# Shaping a minibinder against a nucleotide kinase

The target is a nucleotide kinase from Bacillota, possibly one domain of it. Its site combines a hydrophobic patch, neighboring aspartates, an arginine-bearing stretch and a loop with aromatic side chains. All structures and binding changes here are computational predictions, not laboratory measurements.

Target sequence: MKPLIFLNGPMGVGKSTVATILQQKFDRCAYLDGDWCYQVHPFRVTEESKALIIHNIAHLLDGYLRSPDVDLILFSWVMNKREIRNAVLSRMTERGKCLFVTLTASEETLRERFQKDIAAGLRTQDGFERALSYLPDYQADFGGLKLITDGRSPEECAETILNYIVSHRED

Starting minibinder, 73 residues: QVSLQSASSSDELYEAFLELLEAAISAGDSEGARDVVRKYRQIVKDDMGAAALFDPAAEERSEEEERRRRRRR

In silico complex, binder last:
Amino acid sequence: MKPLIFLNGPMGVGKSTVATILQQKFDRCAYLDGDWCYQVHPFRVTEESKALIIHNIAHLLDGYLRSPDVDLILFSWVMNKREIRNAVLSRMTERGKCLFVTLTASEETLRERFQKDIAAGLRTQDGFERALSYLPDYQADFGGLKLITDGRSPEECAETILNYIVSHRED
Amino acid sequence: QVSLQSASSSDELYEAFLELLEAAISAGDSEGARDVVRKYRQIVKDDMGAAALFDPAAEERSEEEERRRRRRR
Repeated sequence: MKPLIFLNGPMGVGKSTVATILQQKFDRCAYLDGDWCYQVHPFRVTEESKALIIHNIAHLLDGYLRSPDVDLILFSWVMNKREIRNAVLSRMTERGKCLFVTLTASEETLRERFQKDIAAGLRTQDGFERALSYLPDYQADFGGLKLITDGRSPEECAETILNYIVSHRED
Repeated sequence: QVSLQSASSSDELYEAFLELLEAAISAGDSEGARDVVRKYRQIVKDDMGAAALFDPAAEERSEEEERRRRRRR
């Protein structure tokens, strides 16, 4: 079965940077960022919008799993509740070798990273407060690899995840 | 005085985005226009992205904004 890596963690922890680096280390590797599966204006939180994003993610992951042009899939999303990941898995009709990776950081490190991005105009104080509000949820056990990113470069994080994938993708 | 970072609602953020983008286009500043788009997309992703759909605080703000839209229409 094709490896399907669930790359979890709060915003600001570096998921997309690490995923992009990691993607370059594999041949025929797809990367899906869950946040790009819902681009609707105006932003509305309804049962229909929740169902739509879960449907879109599951549909795209199924497509990658079926395609002969794709051998490995990276999927990144903020999944701070197990129910979010479970909703995606329950909607999928294809089967992958699911590997779970959670990137986390201390509050201090997250603050440093966010303040840099705020100073660069890329993020907001409200976005930081939201990321901080999610951080306690990541004390829970999501299974698989938990990687504390404090003091590690994105390249070091990608190498650790690469080694995890290579060690577990067969069984 | 127009800033993506000081918007207090999704409607304010979108209007700030349009104003900044129009200013960059009018100035012939293609790099500035791309920068405005990149910043807007990142802020939306953090505050109004897919993960926010499962956040009760974002749901409450979304409901309040929808009530304001109904009154204006």

Each mutant is compared with the parent sequence, meaning the best design so far. Substitutions are always in the binder.

## Helix 2 and the charged surface

What does Q42R, which adds a positive charge to helix 2, do?

Result: Predicted affinity holds steady, and the parent sequence stays. Both side chains touch target L122. Arginine adds a salt bridge to target D117 but sits near the positive target R123, so attraction and repulsion may cancel.

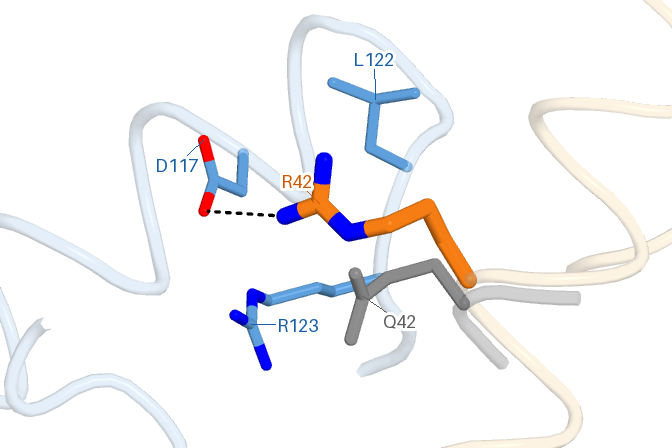
Q42R, with the old side chain gray, the new one orange, and target D117, L122 and R123 blue. Throughout, dashed lines are the polar contacts of just the one model drawn; the text goes by what most predictions agree on, which may be fewer bonds.

What happens when R41E reverses the charge next door?

Result: The substitution is predicted to be neutral and is not kept. Binder R41 lies against target W36, whereas glutamate finds no lasting partner, suggesting that this contact is dispensable.

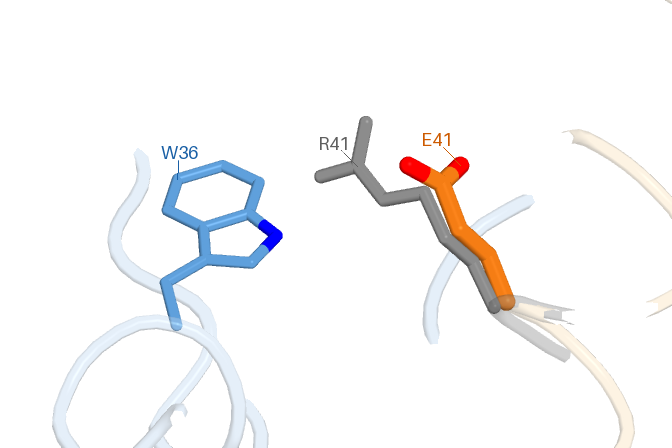
R41E beside target W36.

How does K45R, exchanging one positive side chain for another, fare?

Result: Predicted affinity falls. Binder K45 forms salt bridges with target D33 and D35 and touches W36. The mutant cannot be placed reliably, perhaps because arginine's broad tip fits these aspartates less well than lysine's compact one.

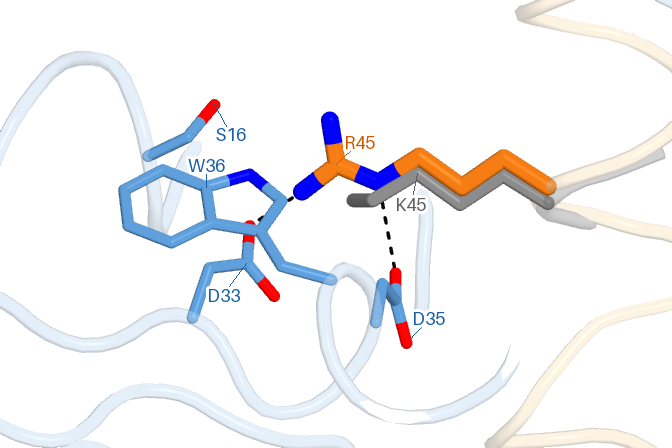
K45R with target S16, D33, D35 and W36.

What if D47F replaces an acid with an aromatic ring?

Result: The modelled interaction gets weaker. Binder D47 hydrogen-bonds to the backbone of target G127, which a phenylalanine side chain cannot do. That loss is a plausible cause, though the mutant's placement is uncertain.

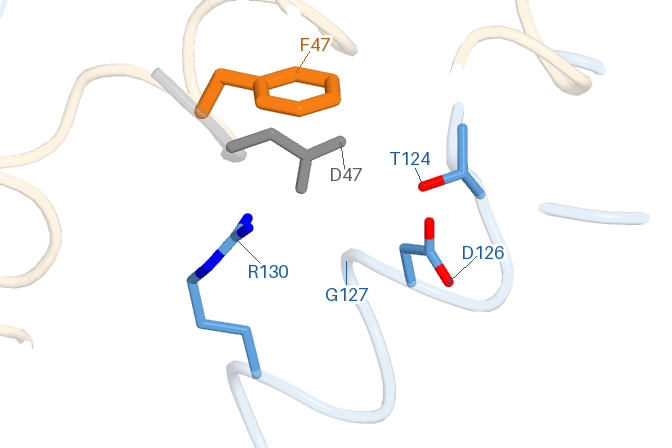
D47F with target T124, D126, G127 and R130.

## Helices 3 and 4, across the hydrophobic patch and loop

What does A50E do in helix 3?

Result: It is predicted to be harmful. Binder A50 nestles against target D35, I53 and W77. No dependable arrangement emerges for the mutant; glutamate probably crowds this space and repels the aspartate.

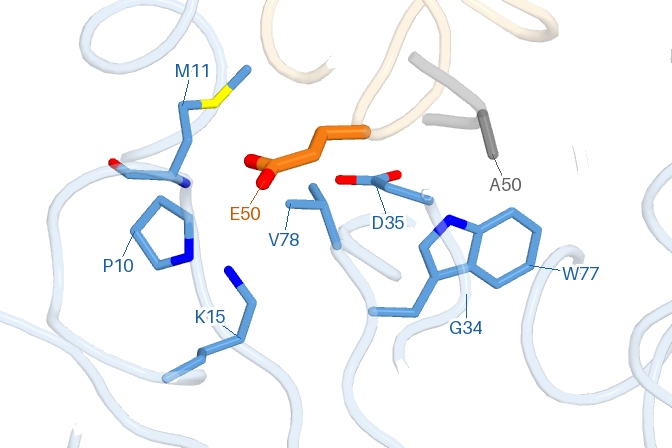
A50E laid onto the parent sequence's pose, with target residues including M11, D35, W77 and V78.

What comes of E59I, a hydrophobic substitution in helix 4?

Result: Predicted affinity is about the same, so glutamate stays. Isoleucine keeps the contact with target V45 and adds T46. Elsewhere, the binder gains contacts with target F43 while helix 3 loses others, possibly an even trade.

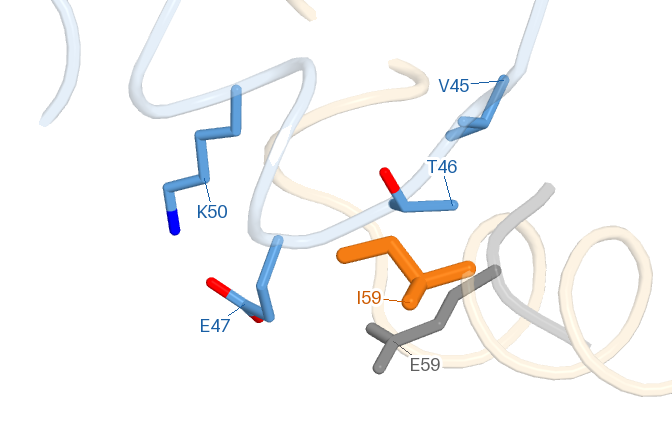
E59I with target V45, T46, E47 and K50.

How does F54Q, making a helix 3 position polar, fare?

Result: Predicted affinity decreases. Binder F54 rests among target K50, I53, I54, W77 and I84. The mutant has no trustworthy placement, but glutamine is likely a poor replacement for a ring in such nonpolar surroundings.

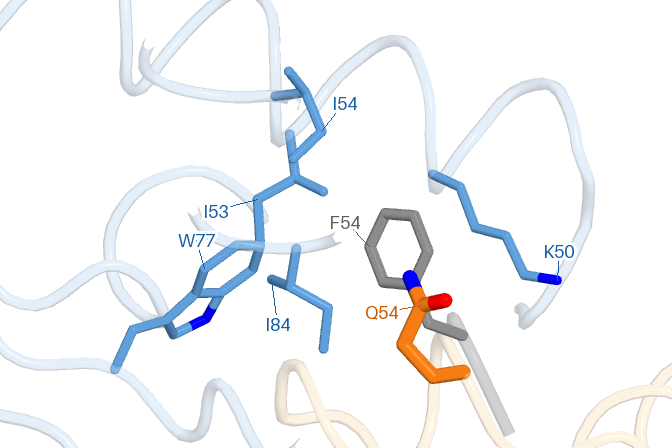
F54Q with target K50, I53, I54, W77 and I84.

What happens when R69Q removes a charge from helix 4?

Result: The substitution is predicted to be deleterious. Binder R69 touches target P42 and sits near the positive target R44. Removing that repulsion might seem useful, yet the mutant's position on the target becomes uncertain. The contacts give no clear explanation.

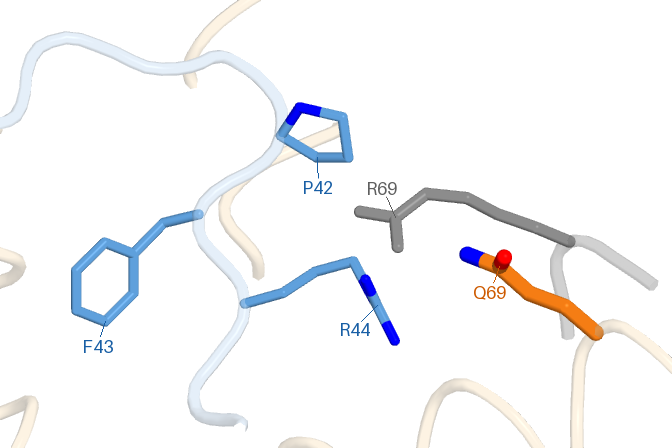
R69Q with target P42, F43 and R44.

## Around the target's F43 and V45

What does M48Y, adding an aromatic ring to helix 2, do?

Result: Predicted affinity rises, and M48Y enters the parent sequence. Like methionine, tyrosine lies against target F43, and ring against ring may fit better. Nearby shifts could also contribute: binder D46 gains contacts with target M11 and R130, and binder D47 forms a salt bridge with that arginine, although some packing on target R123 and T124 is lost.

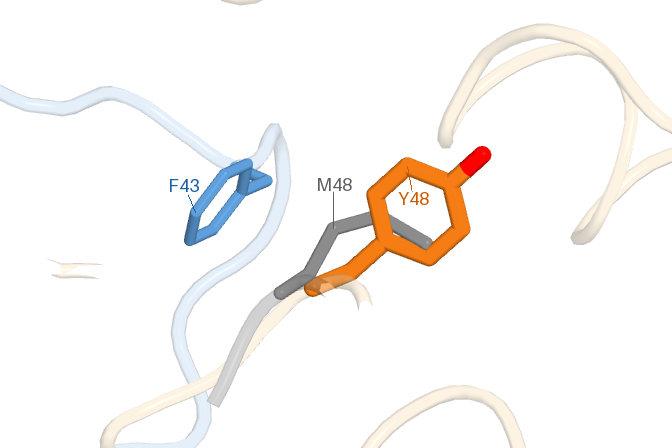
M48Y beside target F43.

What if A52G removes a methyl group from helix 3?

Result: The modelled interaction gets weaker. Alanine touches target F43, while glycine only grazes target Y134, and binder K45 loses its salt bridge to target D35. Glycine may both remove useful packing and loosen the helix.

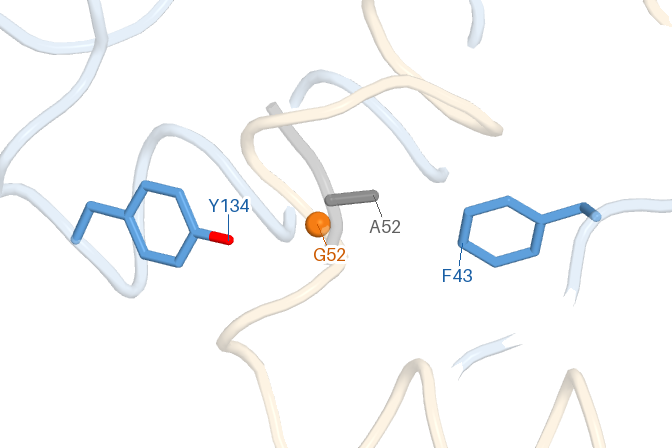
A52G with target F43 and Y134.

How does L53A, shortening the neighboring side chain, fare?

Result: Predicted affinity increases, and L53A joins M48Y in the parent sequence. Leucine contacts target Y38, F43, V45, S49 and I53; alanine keeps only V45. However, binder A51 now reaches target V78, and binder D11 and D55 hydrogen-bond to target H41 and Y134, respectively. The smaller side chain may let the binder settle better overall, despite losing contact between binder F54 and target I84.

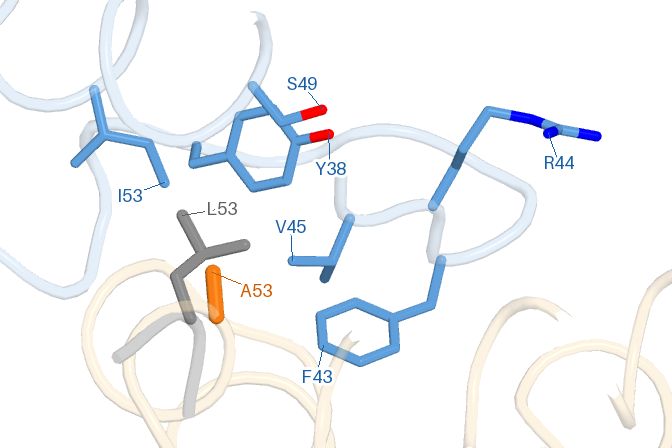
L53A with target Y38, F43, R44, V45, S49 and I53.

What does E59H do back in helix 4?

Result: Predicted affinity falls sharply. Glutamate rests on target V45, near the like-charged E47, whereas histidine scarcely reaches V45. Binder D46 also loses its backbone hydrogen bond to target R130. Isoleucine was tolerated here in an earlier parent sequence, so lost packing seems likelier than lost charge, but the contacts do not explain so large a drop.

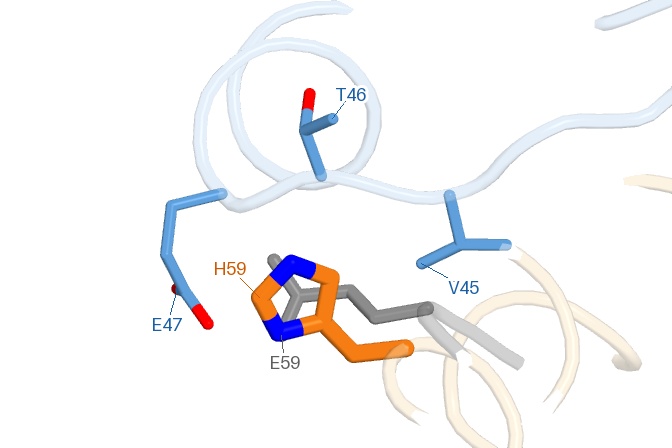
E59H with target V45, T46 and E47.

What happens when A53T puts a branched side chain in helix 3?

Result: It is predicted to be harmful. Threonine keeps target V45 and adds target I53, but binder F54 loses its own contact with that isoleucine. The links from binder A51 to target V78 and from binder D55 to target Y134 also disappear. With leucine and threonine both trailing alanine, this position appears to favor smallness.

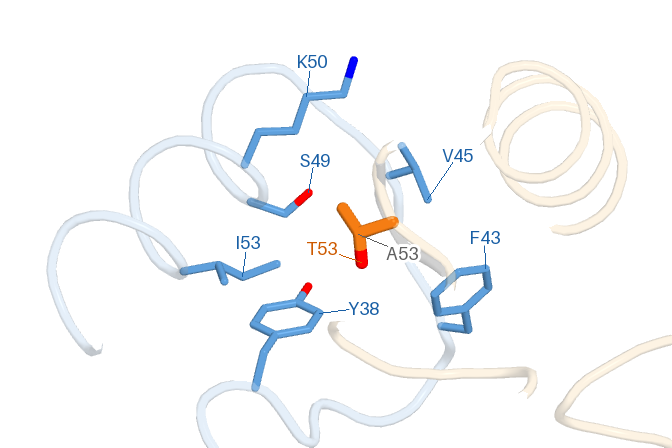
A53T with target Y38, F43, V45, S49, K50 and I53.

## Helix 2 and the flanking target loops

What comes of D46N, which turns an acid into an amide?

Result: The modelled interaction gets much weaker. Binder D46 touches target M11, forms a salt bridge with R123 and makes a backbone hydrogen bond to R130. Asparagine instead bonds to the backbone of target L122 and merely leans on R123. Since the side chains are similar in size, the negative charge probably matters.

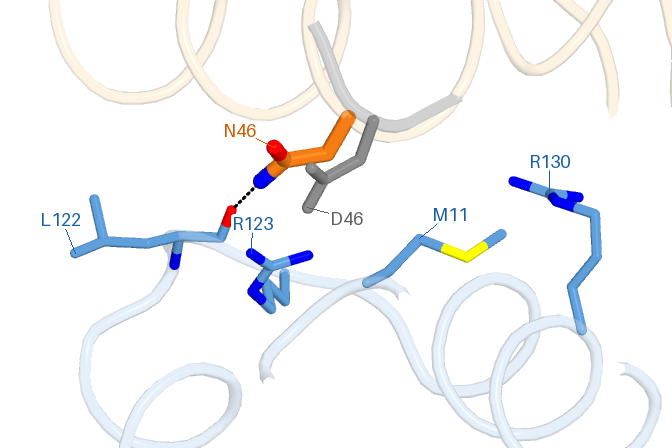
D46N with target M11, L122, R123 and R130.

What does V44K, introducing a long positive side chain, do?

Result: The substitution is predicted to be beneficial and is kept. Valine has no consistent target contact, while lysine hydrogen-bonds to the backbone of target V40, probably thanks to its reach and amino group. Binder A51 also gains a backbone hydrogen bond to target D35, and binder F54 regains target I84, though binder K45 leaves target W36.

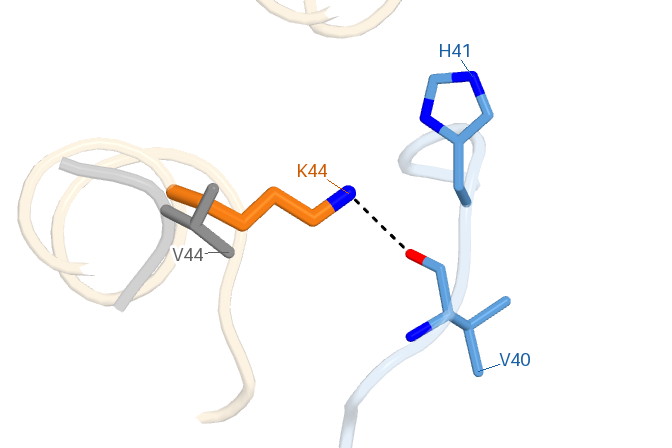
V44K with target V40 and H41.

## The whole interface

The best design carries V44K, M48Y and L53A. Its predicted affinity is far above that of the start, and its interface is modelled with confidence.

Final sequence: QVSLQSASSSDELYEAFLELLEAAISAGDSEGARDVVRKYRQIKKDDYGAAAAFDPAAEERSEEEERRRRRRR

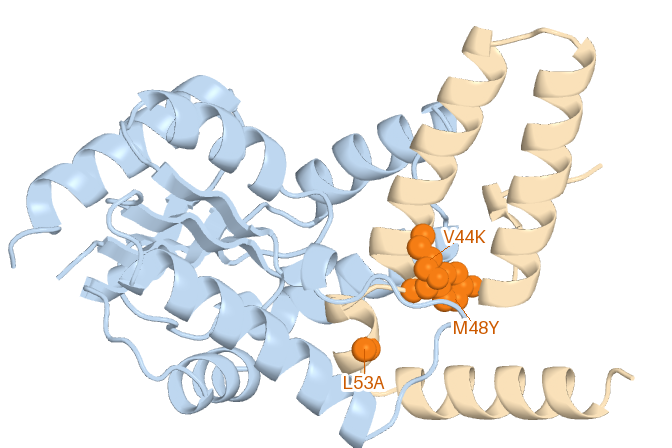
The final complex, with the target pale blue, the binder pale orange, and side chains that differ from the start as orange spheres.

The predictions favor a binder that fills the hydrophobic patch around target I53 and W77 with a large nonpolar side chain at binder position 54 and a small one at 50. Beside it, they favor matched charges: binder K45 against target D33, and binder D46 and D47 against target R123 and R130.

Along the target loop from V40 to V45, the preferred binder residues are a long hydrogen-bond donor at 44, tyrosine at 48, alanines at 52 and 53, and arginine at 69. Positions 41 and 42 appear more forgiving.

The predictions argue against arginine at binder position 45, neutralizing 46, phenylalanine at 47, glutamate at 50, glycine at 52, extra bulk at 53, glutamine at 54 or 69, and histidine at 59.